# Fitting a minibinder to a helical face of Omega-protein

How does a small protein grip a surface that is oily in the middle and polar around the edges? That was the problem posed by this site on bacterial Omega-protein. Its helical face offered alanine, valine and leucine side chains, bordered by charged groups, hydroxyls and a neighboring loop. A binder had to cover the nonpolar surface while finding partners for any polar groups it took away from water.

The target sequence: MKLVIAEKPSVAISIAKVIGANKKKDGYYEGNGYRVSWCVGHLIQMANPDVYDEKYAKWNMADLPIIPKDYKYEVAKSTKKQFAILKKLLNDKELDTVINACDAGREGESIFRLVYNQANCKKKMKRLWISSMEDSAIKEGFDHLKDGKDYDNLFESAQARAIADWLVGMNVSRLYSCLYK

The starting minibinder, 68 residues long: MDEEEEEEEAERFFRNGFSEKDSEDYFRNLIDRWMKKNGAKDAIEFLEDEIREFVDYPIEKDDEERKR

In silico complex, binder last:
């Protein structure tokens, strides 16, 4: 059995129709050896500084710079229900392959990989890399699925960008606030 | 360290065209150029060092002035 995860529900519906996964379930479609589910944009966010140490809840010059040893991620409150569904699907014993069908690009790679990592999934990963949602493009994409490993560098780049944005935002904002209160 | 001196150095630093947004844009552009040239590997370690220098500048200057 194979699991397809799209970036949003509308994309998941389009894919499910093309591949014959027509049975609606709670949080996914099922059929023809497939399950098709979806993200709702980003489900996983970077932890705020106070998760690393309570002292960071208050903005003090003496506590800068804030540079974690290991960057932490958490499930956003608004998306906990959908993440729980995805985690259950990703860890199903009958699942042999998960297919990343999030939008082709750094953001879509990040949306998917952060969910995959947060769910602690170890299943084989494939990539549906298409730029069109026409039925023929979806069909052709499923005939030529890419190895998920071919996109590791793209994810690494997206992750580095997200961490960089976090570091700059958290440290620069706090520094300027402390200097100009 | 004289707080007045610290404030003057911070203002001089920011008056060189570095508002809060300018500083954020500077670092984002810096990391973008670095990753384009070197890839994503070690990019965060590079940026962490740059952020440390950026934030610690007044503290390092204070230590040197204490030797006066």
């Amino acid at each position: 059995m194979k699991l397809v995860i799209a970036e949003k529900p509308s994309v998941a519906i389009s894919i499910a129709k093309v591949i014959g996964a027509n049975k609606k379930k709670d949080g996914y479609y099922e059929g023809n050896g497939y399950r098709v589910s979806w993200c709702v944009g980003h489900l996983i966010q970077m932890a705020n500084p106070d998760v690393y140490d309570e002292k960071y809840a208050k903005w003090n010059m003496a506590d800068l710079p804030i540079i974690p040893k290991d960057y932490k991620y958490e499930v956003a409150k608004s998306t906990k229900k959908q993440f729980a569904i995805l985690k259950k699907l990703l860890n199903d014993k009958e699942l042999d392959t998960v297919i990343n069908a999030c939008d082709a690009g750094r953001e879509g790679e990040s949306i998917f990989r952060l969910v995959y990592n947060q769910a602690n999934c170890k299943k084989k990963m494939k990539r549906l890399w298409i730029s069109s949602m026409e039925d023929s493009a979806i069909k052709e994409g499923f005939d030529h699925l890419k190895d998920g490993k071919d996109y590791d560098n793209l994810f690494e780049s997206a992750q580095a960008r997200a961490i960089a944005d976090w570091l700059v935002g958290m440290n620069v904002s706090r520094l300027y606030s402390c200097l100009y209160k | 360290m004289d707080e007045e001196e610290e404030e003057e150095e911070a203002e001089r630093f920011f008056r060189n065209g570095f508002s809060e947004k300018d500083s954020e844009d500077y670092f984002r552009n810096l990391i973008d150029r670095w990753m384009k040239k070197n890839g994503a590997k070690d990019a965060i370690e590079f940026l962490e060092d740059e952020i440390r220098e950026f934030v610690d500048y007044p503290i390092e200057k204070d230590d040197e002035e204490r030797k006066r």

Nothing was measured in a lab: every structure and every outcome here was computed.

The binder met the target mainly through its helices 2 and 3. Each new design was made from the best one so far, the working design, and compared with it. Every swap was in the binder.

## Helix 2 beside the target's valines

We began with E24K, replacing a glutamate that lay against the target's V168 and V172. The modelled interface improved, and this became the working design.

The lysine kept that packing and added a hydrogen bond to the target's S173. Binder E20 also gained a hydrogen bond to S173 and binder F54 met the target's Y176, although binder R28 lost its salt bridge to the target's D165. Lysine probably suited the spot because its long hydrocarbon stem could cover the valines while its amino group reached a hydroxyl.

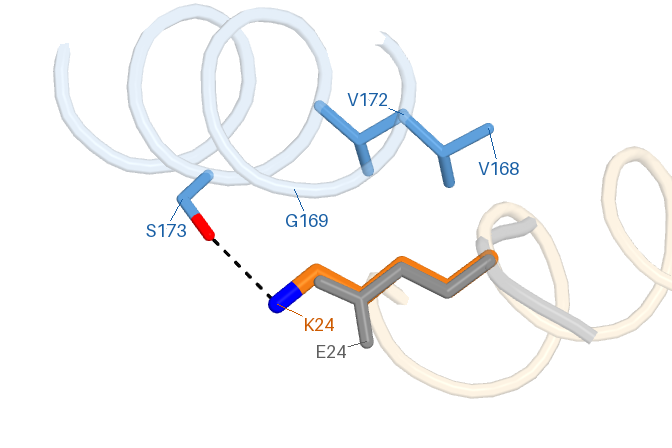
E24K beside the target's V168, V172 and S173, with the old side chain in gray, the new one in orange and target residues in blue. Throughout, dashed lines are the polar contacts of just the one model drawn; some don't hold up in repeat predictions, and the text doesn't count them.

## Helix 3 and the target's loop

The next design combined E20Q, L47A and I51F. On the target, E20 had touched S173 and Y176, L47 had covered A164, L167 and V168, and I51 had rested on N171. By the model, this design was far less likely to bind.

No reliable placement emerged, so there were no new contacts to read. Shrinking the leucine could have left a cavity and the phenylalanine could have crowded its neighbors, but no swap could be blamed individually.

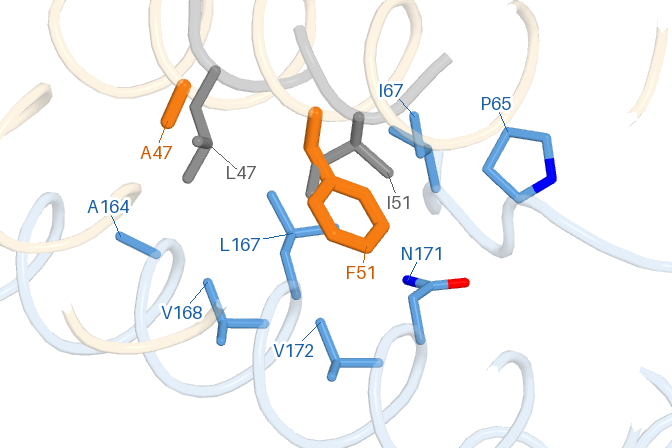
I51F and L47A near the target's P65, I67, A164, L167, V168 and N171.

R52E reversed the charge of an arginine that leaned on I67 in the target's loop. Predicted binding was reduced.

The glutamate touched the target's P65 instead. No salt bridge had been lost, so a plausible reading was that arginine's longer stem covered I67 better, though a broader effect of charge remained possible.

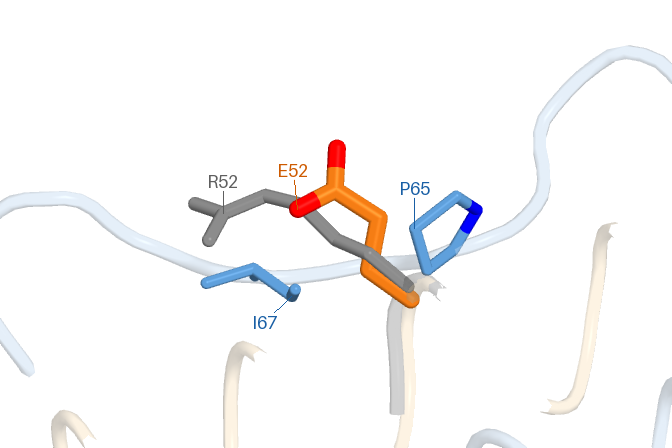
R52E with the target's P65 and I67.

A40M, L47F and V55M enlarged three side chains together. A40 had sat against the target's E156 and S157, L47 against A164, L167 and V168, and V55 against L64 and P65. The modelled interface deteriorated sharply.

All three kept their partners, M55 also reached the target's N171 and L175, and R28 regained its salt bridge. Elsewhere, binder F27 left V172, I44 left A164 and F54 left Y176. The combined bulk may have propped the surfaces apart, trading established packing for new contacts.

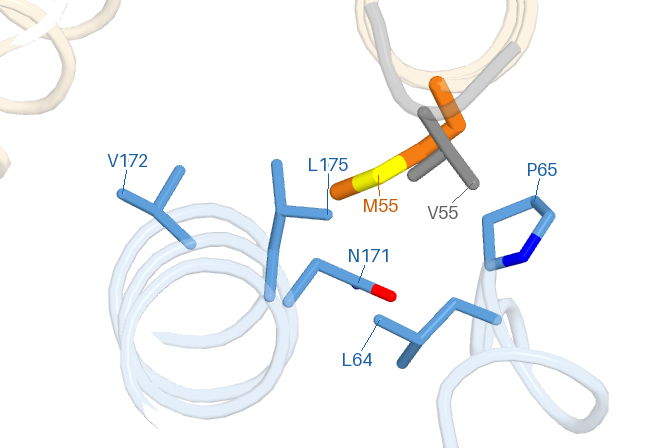
V55M among the target's L64, P65, N171, V172 and L175.

## The polar edges and the nonpolar center

S23V removed a hydroxyl from helix 2, where the serine had both touched and hydrogen-bonded to the target's Y176. Predicted binding was essentially unchanged, and the working design kept its serine.

Valine packed against the target's V172 and Y176. The serine's hydrogen bond disappeared, as did one from the backbone of binder S19 to Y176, and F54 lost touch with that ring. New nonpolar contact may have roughly repaid those losses.

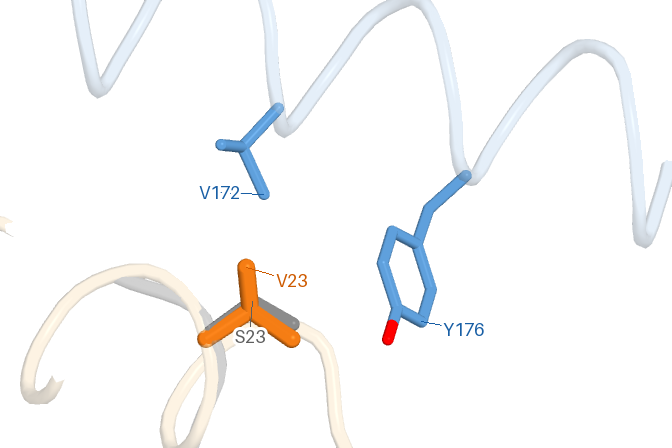
S23V beside the target's V172 and Y176.

Then came D32N, E48K and I51P. D32 had formed a salt bridge with the target's R161, E48 had touched I67 and hydrogen-bonded to Y71, and I51 had contacted N171. The calculation strongly disfavored this design.

The model could not settle on a complex. Proline in mid-helix lacks the backbone NH that the helix needs, which made it a natural suspect, but neutralizing one charge and reversing another could also have contributed.

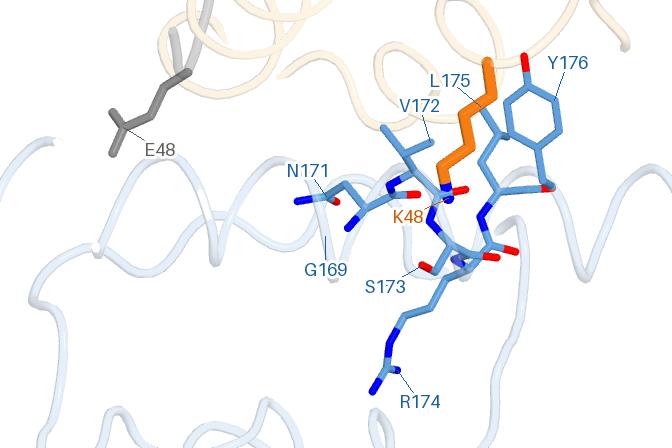
E48K, with the variant laid onto the earlier design's pose, shown with the target's stretch from N171 to Y176.

E48D shortened that same glutamate, the partner of the target's I67 and Y71, by one methylene. It was inferior by the score.

Aspartate still touched I67 but made no hydrogen bond to Y71. Since the charge was the same, the likely difference was reach.

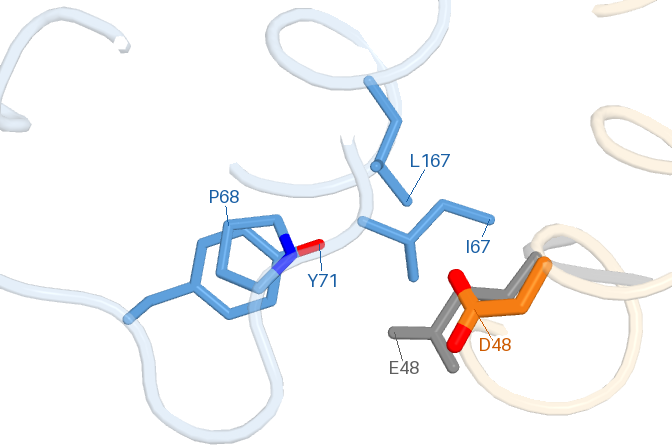
E48D near the target's I67, P68, Y71 and L167.

F27W, R28Y and I51M came as a set. F27 had covered the target's V168 and V172, R28 had only grazed R161 and D165, and I51 had met N171. Predicted binding fell steeply.

Tryptophan retained only V168, tyrosine lay on D165 and V168, and methionine shifted to L167 and V168. Binder S19 and S23 both lost their hydrogen bonds to Y176, and binder M35 left A160. Losses at both ends of helix 2 suggested that crowding around V168 had unseated it, though the swaps could not be separated.

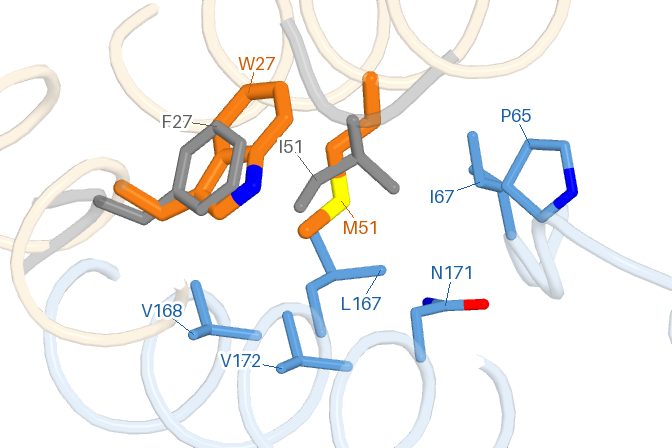
I51M and F27W near the target's I67, L167, V168, N171 and V172.

## Around the target's Y176 and A160

E20S put a short hydroxyl side chain in place of the glutamate that hydrogen-bonded to the target's S173 and lay along Y176. The modelled interface deteriorated.

Serine stayed against Y176 but no longer bonded to S173, probably because it was too short. The return of R28's salt bridge to D165 did not make up the difference.

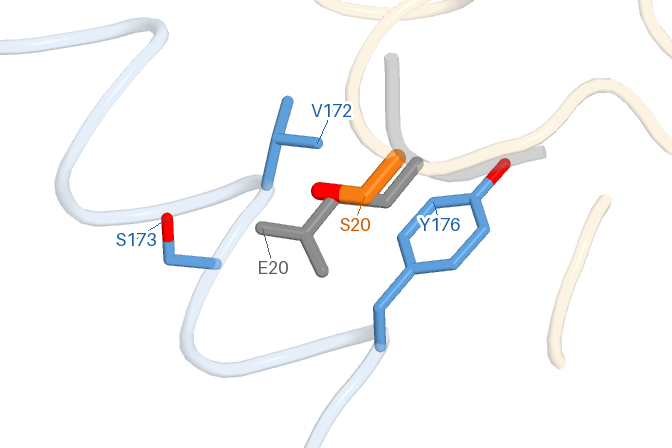
E20S with the target's V172, S173 and Y176.

E20I offered the same target residues, S173 and Y176, a branched hydrocarbon in place of the glutamate. This design was much less likely to bind, by the model.

It yielded no trustworthy arrangement to inspect. Taken with the serine result, it suggested that the position wanted both length and polarity. Isoleucine could not make a side-chain hydrogen bond, and its branching may also have fitted poorly near the start of the helix.

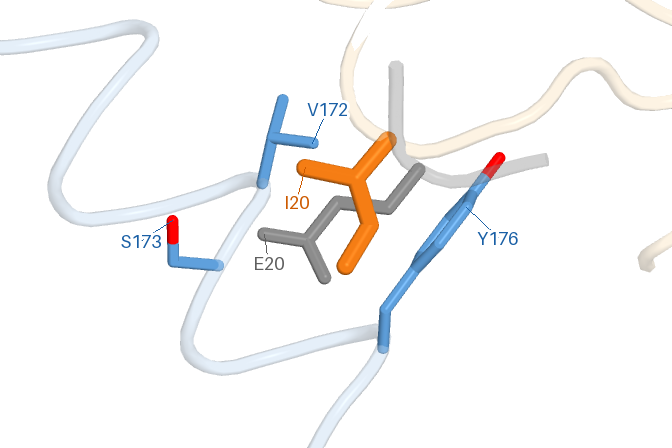
E20I with the target's V172, S173 and Y176.

On helix 3, I44T altered an isoleucine nestled among the target's Y71, A160, I163 and A164. The calculation disfavored it.

Threonine held on to I163 alone, and nearby binder L47 lost contact with V168. A smaller, partly polar side chain apparently left this hydrophobic hollow underfilled.

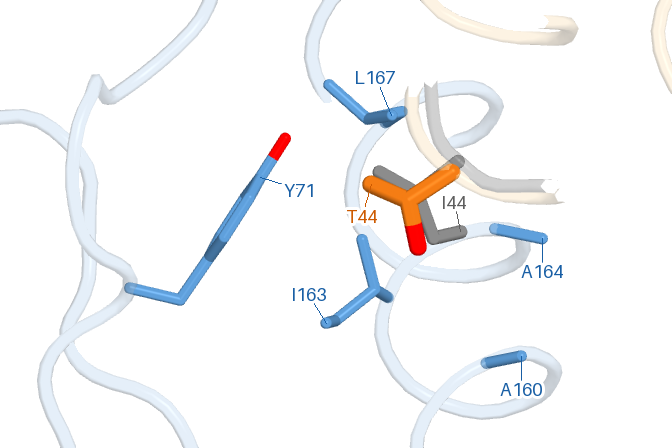
I44T among the target's Y71, A160, I163, A164 and L167.

S23Y placed an aromatic ring where the serine had hydrogen-bonded to the target's Y176. By the score, the design was far inferior.

The tyrosine touched Y176 without a hydrogen bond, and F54 lost that ring, while R28 recovered its salt bridge. Valine had given up the same hydrogen bond and F54 contact at no clear cost, so the size of the tyrosine was the likelier problem.

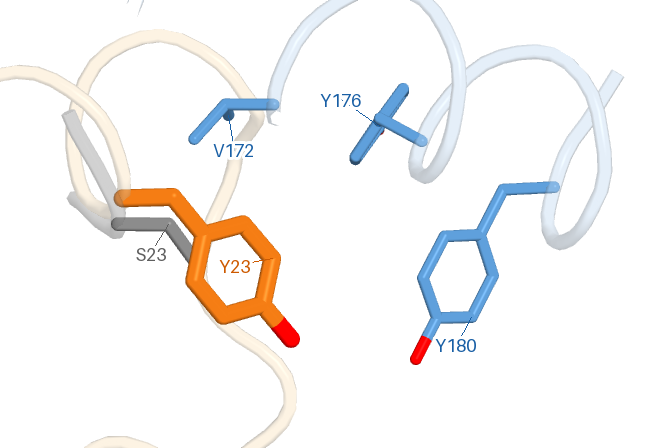
S23Y near the target's V172, Y176 and Y180.

M35E introduced a charge at the far end of helix 2, where methionine had rested on the target's A160. Predicted binding was greatly reduced.

The binder shifted on the target, and the glutamate merely brushed S157. An alanine methyl offers a carboxylate nothing in return for lost water, so this swap probably removed a hydrophobic anchor.

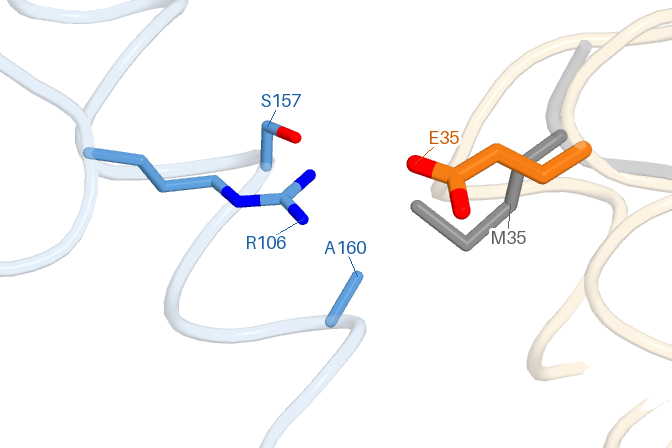
M35E near the target's R106, S157 and A160.

Another design joined E20L, D32S and I59A. On the target, E20 had engaged S173 and Y176, D32 had paired with R161, and I59 had touched M61. It was heavily disfavored by the calculation.

The binder's position was too uncertain to assign contacts. The result agreed with the other replacements of E20, but the loss of a charged partner for R161 and the trimming of I59 could have mattered as well.

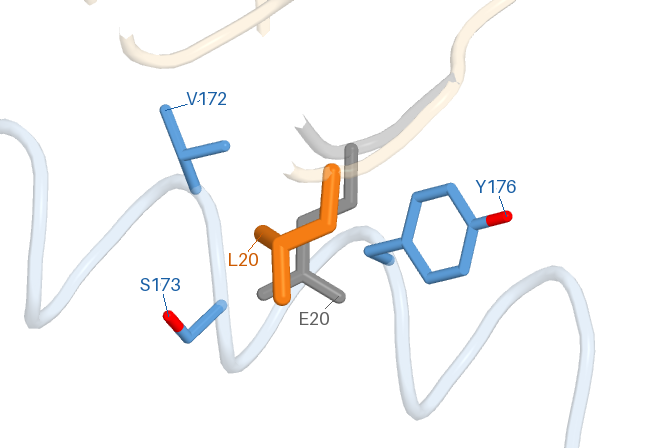
E20L with the target's V172, S173 and Y176.

## Where the two helices meet the target

I31F, A40P and I44L changed a cluster spanning both helices. I31 had touched the target's A164, A40 had met E156 and S157, and I44 had lain among Y71, A160, I163 and A164. The modelled interface improved, and all three swaps entered the working design.

F31 spread across A160, R161 and A164, P40 touched E156, and L44 kept A160, I163 and A164. Binder R28 regained its salt bridge and I51 reached L167, while E48 lost its hydrogen bond to Y71, which showed that this bond was dispensable in the new setting.

The target's small alanines plausibly left room for a ring, with leucine fitting alongside it. Proline is also far easier to accommodate at the beginning of a helix than in its middle. Still, the credit belonged to the combination, since none of these swaps was tried alone.

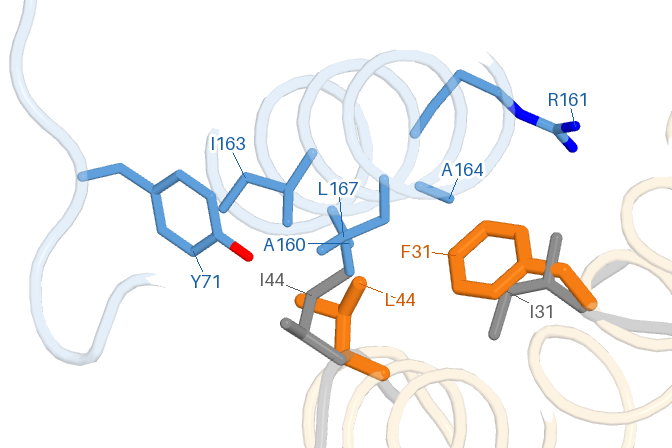
I44L and I31F near the target's Y71, A160, R161, I163, A164 and L167.

S23N, F27L and N38M were made on that background. S23 had hydrogen-bonded to the target's Y176, F27 had covered V168 and V172, and N38 had no lasting target contact. Predicted binding stayed about level, and the swaps were not carried forward.

Asparagine preserved the hydrogen bond, leucine touched only V168, and M38 remained clear of the target. Binder F54 picked up V172, perhaps compensating for the smaller side chain at 27.

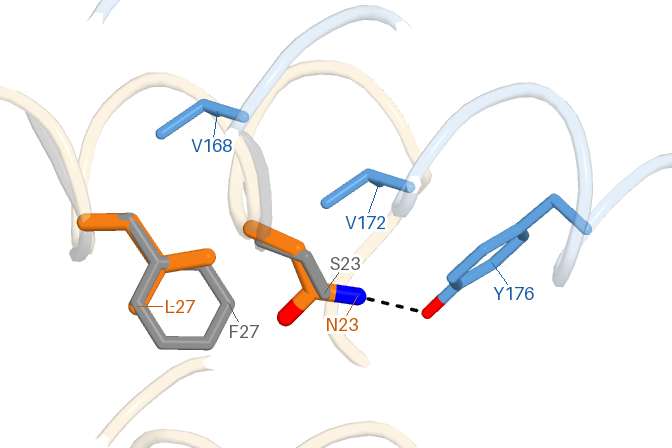
S23N and F27L beside the target's V168, V172 and Y176.

## What the target wanted

The best design overall carried E24K, I31F, A40P and I44L. It was far superior to the start by the score, and its interface was predicted with confidence.

Its sequence: MDEEEEEEEAERFFRNGFSEKDSKDYFRNLFDRWMKKNGPKDALEFLEDEIREFVDYPIEKDDEERKR

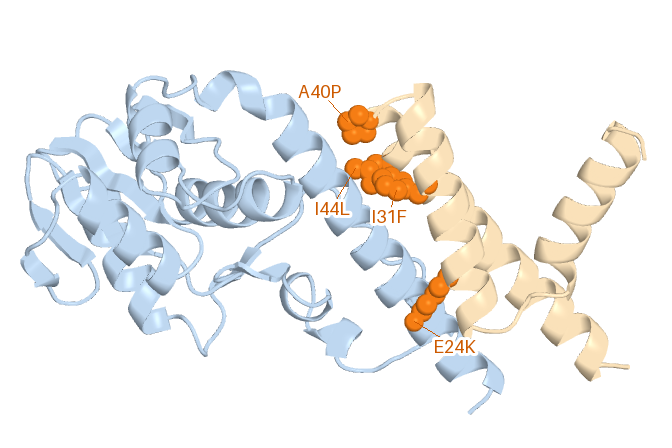
The whole final complex, with the target in pale blue, the binder in pale orange and the side chains that differ from the start as orange spheres.

The predictions favored a closely fitted hydrophobic center. Binder F31, M35 and L44 covered the patch around the target's A160 and A164, with P40 at its edge. Binder F27, L47 and I51 surrounded V168, while F54, V55 and I59 continued the cover over L175 and the target's M61, L64 and P65. Positions 35 and 44 had the clearest evidence for needing sizable nonpolar side chains.

At the margins, the predictions favored long side chains with polar tips: binder E20 and K24 reaching the target's S173, and E48 and R52 lying against I67. Position 23, beside the target's Y176, appeared to accept small or modest side chains, polar or not. Binder R28 and D32 paired with the target's D165 and R161, although the R28 bridge came and went without tracking the outcome.

The calculations argued against shortening the marginal side chains, replacing E20 with a hydrocarbon, putting a charge at 35 or a polar group at 44, and placing a large ring at 23. With less certainty, they also warned against proline within helix 3 and against enlarging several residues around V168 at once. Added bulk was favored only in the combination that laid a ring over the target's alanines, where there appeared to be room for it.